User: What is the target, and where is the binder meant to sit?

Reply: It is a Roadblock/LC7 domain-containing protein from a Gemmatimonadales bacterium. The modelled site spans a helix face, nearby strands and loops, mixing nonpolar side chains with charged ones.

User: My binder is a nanobody, with both chains numbered sequentially rather than by an antibody scheme.

Target: MSPTNAVLERVTRVPGVRGSLLISGTDGLVVAERLMDGIDGRAIAALAANLIQRLVRATAGAGMRIPTFVHLRGNTGSVLAAPGRNDLVLVALAGVDANLGLARVEMLDAVGRLA

Starting binder: QVQLVESGGGSVQAGGSLRLSCAASGNYLDDYIIGWFRQAPGKEREGVAALKWDGGSTYYADSVKGRFTVSLDNAKNTVYLQMNSLKPEDTALYYCAALPSLFAGRSLPADAYDYWGQGTQVTVSA

This is the structural model for those sequences.
Amino acid sequence: MSPTNAVLERVTRVPGVRGSLLISGTDGLVVAERLMDGIDGRAIAALAANLIQRLVRATAGAGMRIPTFVHLRGNTGSVLAAPGRNDLVLVALAGVDANLGLARVEMLDAVGRLA
Amino acid sequence: QVQLVESGGGSVQAGGSLRLSCAASGNYLDDYIIGWFRQAPGKEREGVAALKWDGGSTYYADSVKGRFTVSLDNAKNTVYLQMNSLKPEDTALYYCAALPSLFAGRSLPADAYDYWGQGTQVTVSA
Repeated sequence: MSPTNAVLERVTRVPGVRGSLLISGTDGLVVAERLMDGIDGRAIAALAANLIQRLVRATAGAGMRIPTFVHLRGNTGSVLAAPGRNDLVLVALAGVDANLGLARVEMLDAVGRLA
Repeated sequence: QVQLVESGGGSVQAGGSLRLSCAASGNYLDDYIIGWFRQAPGKEREGVAALKWDGGSTYYADSVKGRFTVSLDNAKNTVYLQMNSLKPEDTALYYCAALPSLFAGRSLPADAYDYWGQGTQVTVSA
């Protein structure tokens, strides 16, 4: 099992996490994914990359640290993103009842291991 | 917000060496890539070298590999470009630039960089 697939499997096992992706932060391309059929990984990757790039520029422009974890909360669930090293961003899709605290811990640990 | 000031330019004969300095100021400089660019008269600005401030990766253009070295002095918040075996075609206005980024050691176009110094002239005579 590849290290990227092992990371995605661990994150997806968090209760309420419905899937995960590893993407390129620069161009929004999917590097690896563990998603249910019918979920458009390319659309999610493009969204996450665009959001992360904008947040990086905005926080730096304000004289702040660039973000290490991002949580988009919606009515039907959440999109979680953890920027890693080497242009990689780990993304998870979480349902409304997901264990978000554990998801964050596992995602931050995972990006540290992929360095 | 990052401010960048280049220094160390000058005139040198072919085969000689120069060291350029890029003094940086701002918060959280280790979140940045610092790139060196150059622009000769009538030509487009081109990337020469880059480093990620956290020390993990570097990039060099093919035309300068083996001759130029980029390095960092964290204590002085200064990035250096050591230029050895200089050639007349290295004559240009040299700039340092900064980009807040997660990227590692890759060539990025000049228009990706947000912060720029005013430049320092390097002239290499035959």

Reply: All structures and binding changes discussed here are computed, not measured. Each design is compared with the reference, the best one so far.

User: Is the L102F, A104T variant worth synthesizing for tighter binding?

Reply: Likely yes; binding is predicted to improve. In CDR3, L102 touches target I66 and P83 and forms a backbone hydrogen bond with D87. The larger F102 nestles against target G25, I52, V56, P83 and V89, while binder F103 gains target V56 and R57. Position 104 only grazes target N86 either way. Better filling of a hydrophobic patch is plausible, though neither substitution is isolated. This becomes the reference.

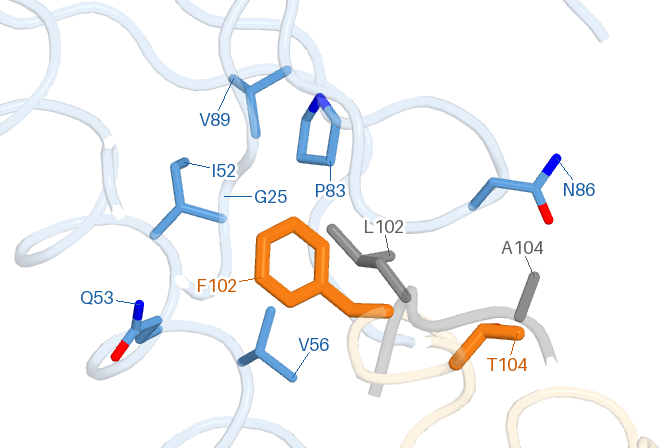
L102F and A104T, old side chains gray and new orange, with target residues including I52, V56, P83 and N86 in blue. Each close-up shows one of several predicted models, with close polar atoms joined by dashes; the description keeps to bonds found in a majority of the models.

User: Thinking about N27S, D114Y and Y115L. Worth it?

Reply: Probably not; binding is predicted to fall sharply. Binder D114 trades its salt bridge with target R57 for a tyrosine resting on G61. Binder positions 27, 112 and 115 lose hydrogen bonds to target G63, R57 and G61, respectively. The new packing apparently cannot replace these polar links.

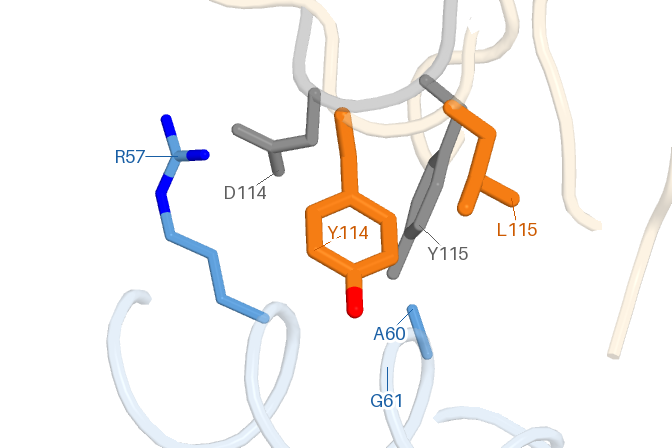
D114Y and Y115L beside target R57, A60 and G61.

User: Evaluate the effect of F103V, D114R and Y115L on affinity.

Reply: Predicted affinity drops steeply, and no reliable binding arrangement emerges. Valine removes the ring lying against target T26, Q53, V56 and R57, while arginine puts a positive charge where R57 has an acidic partner. Either could contribute.

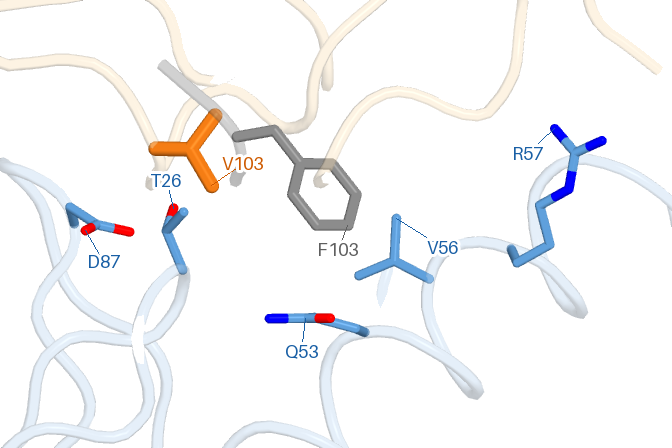
F103V with target T26, Q53, V56, R57 and D87.

User: Is Y28P, D30F, D114R worth making?

Reply: No, it probably binds far worse, and its placement is uncertain. In the reference, binder Y28 leans on target M64 and R65, while D30 and D114 pair with target R65 and R57. Losing the ring and both acids plausibly weakens both regions.

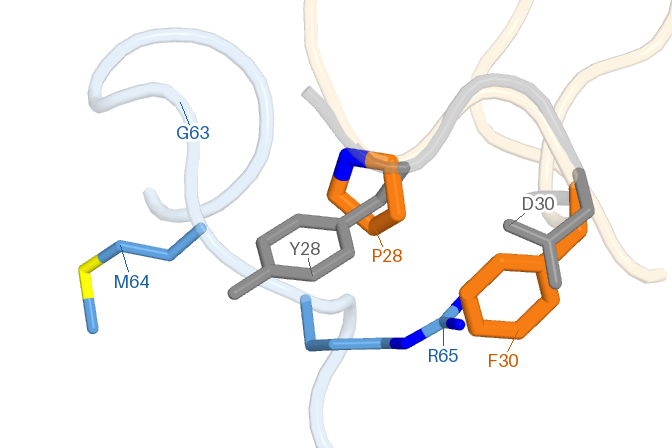
D30F and Y28P, overlaid on the reference pose, near target G63, M64 and R65.

User: How about D54E, P109R and Y115N? Worth it?

Reply: Probably, yes; a gain in binding is predicted. In CDR2, D54 has no stable contact, whereas the longer E54 reaches target R85 to form a salt bridge. Binder position 109 stays unengaged, and 115 loses its hydrogen bond to the target G61 backbone. The bridge may help, but the three effects cannot be separated. All carry forward into the reference.

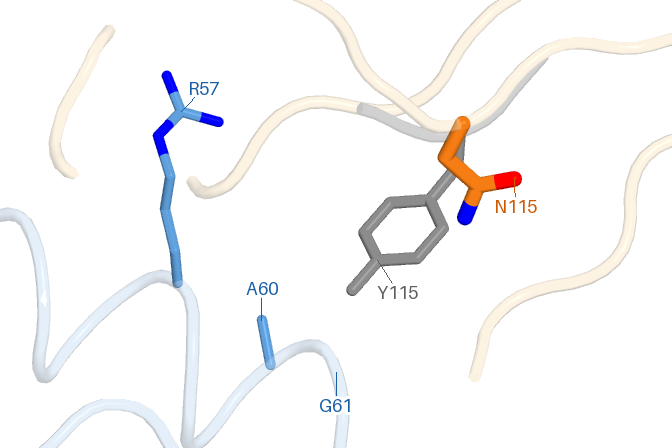
Y115N beside target R57, A60 and G61.

User: Evaluate D30S.

Reply: No discernible effect on affinity is predicted. Serine gives up the salt bridge and only brushes target R65. Binder D31 also pairs with that arginine, perhaps making D30 dispensable. The reference stays.

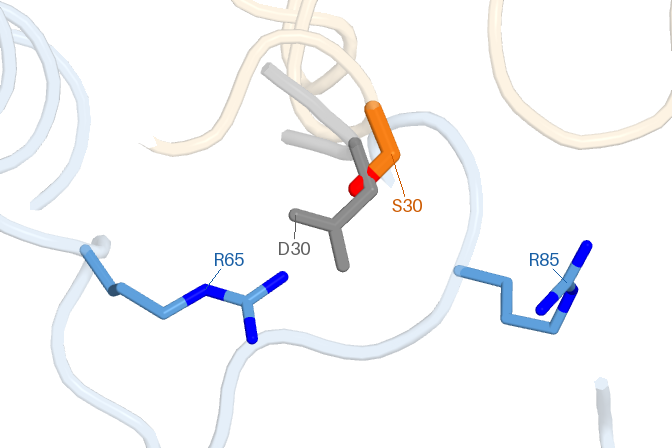
D30S with target R65 and R85.

User: Is R106K worth synthesizing?

Reply: Probably not; predicted binding looks unchanged. Binder R106 rests against target T26 and hydrogen-bonds to its backbone, while lysine hardly reaches it. That contact seems to add little, and the reference keeps R106.

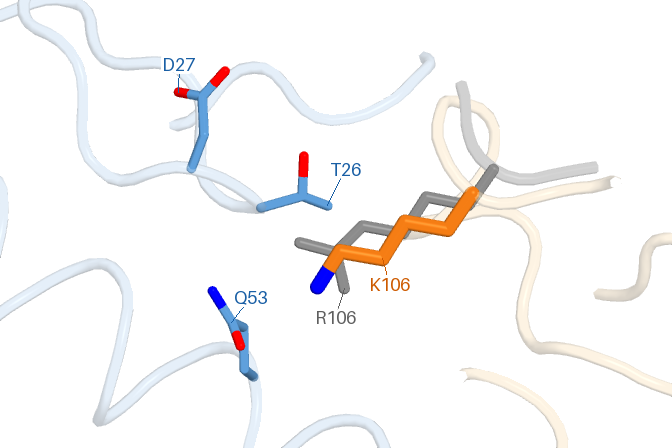
R106K near target T26, D27 and Q53.

User: Thinking about D30Y, L99S and F102I. Worth it?

Reply: Probably not; a large loss of binding is predicted. Of the broad target patch under binder F102, isoleucine keeps only V56 and P83. Binder Y30 touches target R65 without a salt bridge, and S99 loses leucine's marginal contact with target R57. Since D30S tolerates losing that bridge, suspicion leans toward the CDR3 substitutions.

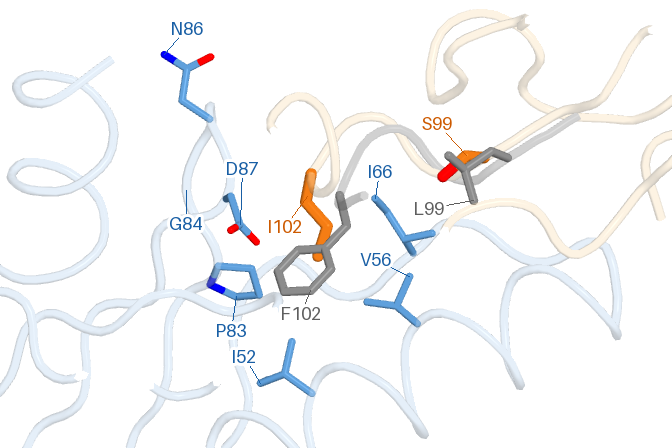
F102I and L99S with target residues including I52, V56, P83 and D87.

User: Evaluate F102Y with F103L.

Reply: Computed affinity decreases greatly, with no dependable docking geometry. Tyrosine may push a hydroxyl into the nonpolar patch around target I52, V56 and V89, and leucine may cover the target helix less well than F103. Both explanations are inferences.

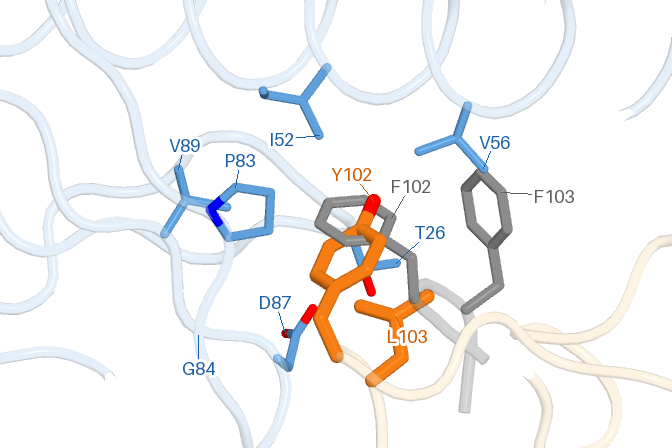
F102Y and F103L with target residues including T26, I52, V56 and V89.

User: Is I33V worth making for tighter binding?

Reply: Likely yes; it is predicted to bind better. Neither isoleucine nor the smaller valine makes a lasting target contact from this CDR1 position, so the contacts do not explain the gain. V33 joins the reference.

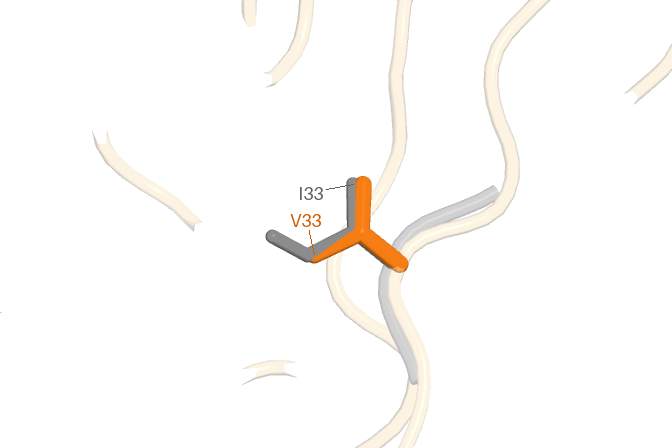
I33V, with no target residue close enough to draw.

User: Considering F103Y. Worth it?

Reply: Probably not; binding is expected to fall substantially. Tyrosine keeps phenylalanine's contacts with target T26, Q53, V56 and R57 and adds a hydrogen bond to the Q53 backbone, while binder Q1 loses target G61. Stripping water from the hydroxyl may cost more than the new bond returns.

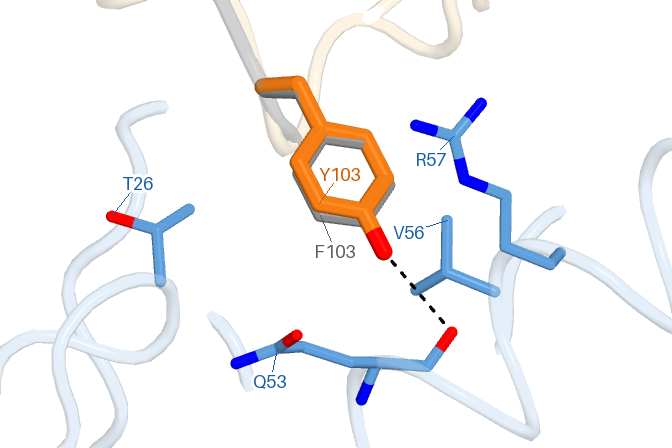
F103Y against target T26, Q53, V56 and R57.

User: Evaluate L99F.

Reply: Predicted affinity decreases sharply. Either residue merely skims target R57, but binder F102 leaves target G25 and T26 and gains I66 and P67, and binder Y32 loses target A60. The extra bulk may displace neighbouring loop residues.

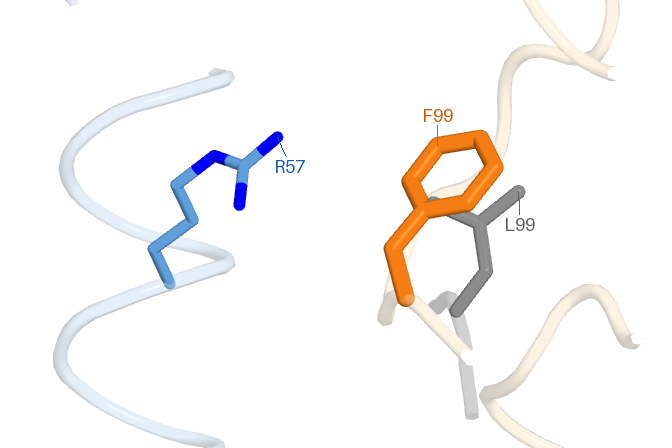
L99F beside target R57.

User: Is D114Y alone worth synthesizing?

Reply: No, it is predicted to bind far worse. The salt bridge to target R57 disappears, leaving tyrosine in glancing contact with R57 and A60. As a single substitution, this is the clearest sign that the charge pair matters.

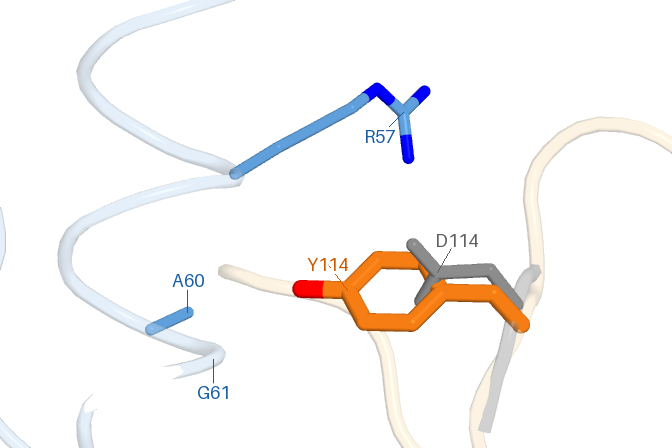
D114Y near target R57, A60 and G61.

User: Thinking about Y28E, D31Q and A112W. Worth it?

Reply: Not for binding; no change is expected. Binder E28 loses tyrosine's packing with target G63 and M64 but forms a salt bridge with R65. Binder Q31 gives up its own bridge while hydrogen-bonding to the target backbone at M64 and I66. W112 keeps the backbone bond to target R57 and adds T26 and Q53. Gains and losses may cancel, and the reference stands.

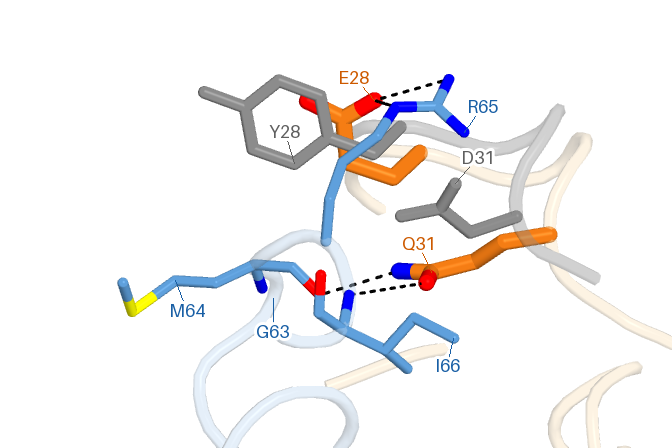
D31Q and Y28E with target G63, M64, R65 and I66.

User: Evaluate Y28T, L99G and F102G.

Reply: Modelled affinity falls greatly, and the binder cannot be placed with confidence. The substitutions remove one ring from the target's R65 loop and another from its hydrophobic patch. Two glycines may also loosen CDR3.

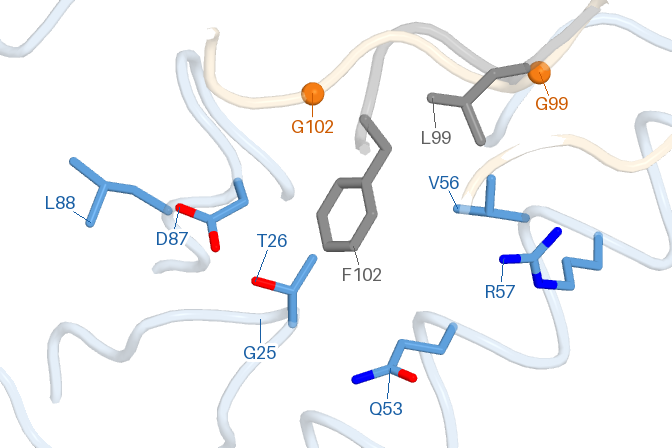
F102G and L99G, overlaid on the reference pose, with target residues including T26, V56, R57 and D87.

User: Is Y28K, D31G, Y32N worth making?

Reply: No, much weaker binding is predicted, without a trustworthy pose. In the reference, binder Y28 covers target G63 through R65, D31 engages target R65 and I66, and Y32 touches target A60. Removing both rings and the acid, while adding a positive charge near R65, plausibly undoes CDR1's fit.

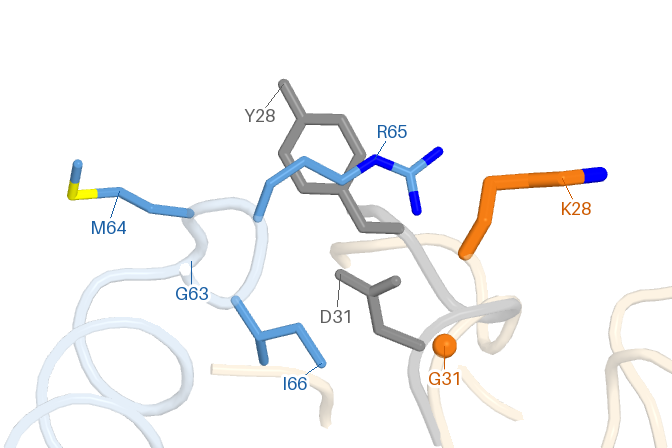
Y28K and D31G, overlaid on the reference pose, near target G63, M64, R65 and I66.

User: Which design is best overall?

Reply: The one carrying I33V, D54E, L102F, A104T, P109R and Y115N. It is predicted to bind far better than the start, with a confidently modelled interface.

Final binder: QVQLVESGGGSVQAGGSLRLSCAASGNYLDDYVIGWFRQAPGKEREGVAALKWEGGSTYYADSVKGRFTVSLDNAKNTVYLQMNSLKPEDTALYYCAALPSFFTGRSLRADAYDNWGQGTQVTVSA

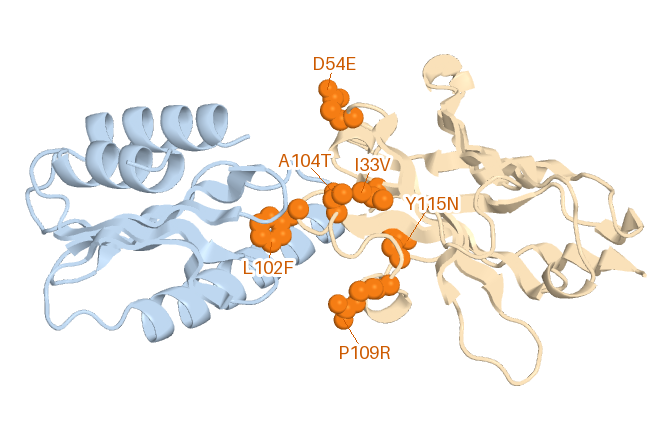
The final complex, target pale blue and binder pale orange, with side chains that differ from the start as orange spheres.

User: What does this target want from a binder?

Reply: The predictions favor two phenylalanines in CDR3: F102 on the hydrophobic patch around target I52, V56, P83 and V89, and F103 across target T26, Q53, V56 and R57. They also favor an acidic binder residue, D114, opposite target R57.

CDR1 covers the target's R65 loop through Y28, D30 and D31, with more latitude: the tolerated variants each keep an acid near R65, though its position varies. Valine is preferred to isoleucine at binder position 33, and E54 belongs to a favorable combination.

The predictions argue against a hydroxyl on the ring at binder position 103, phenylalanine in place of L99, and losing the acid at 114. On evidence from combined substitutions only, they also discourage shrinking F102 or F103 and stripping CDR1 of its aromatic and acidic side chains together.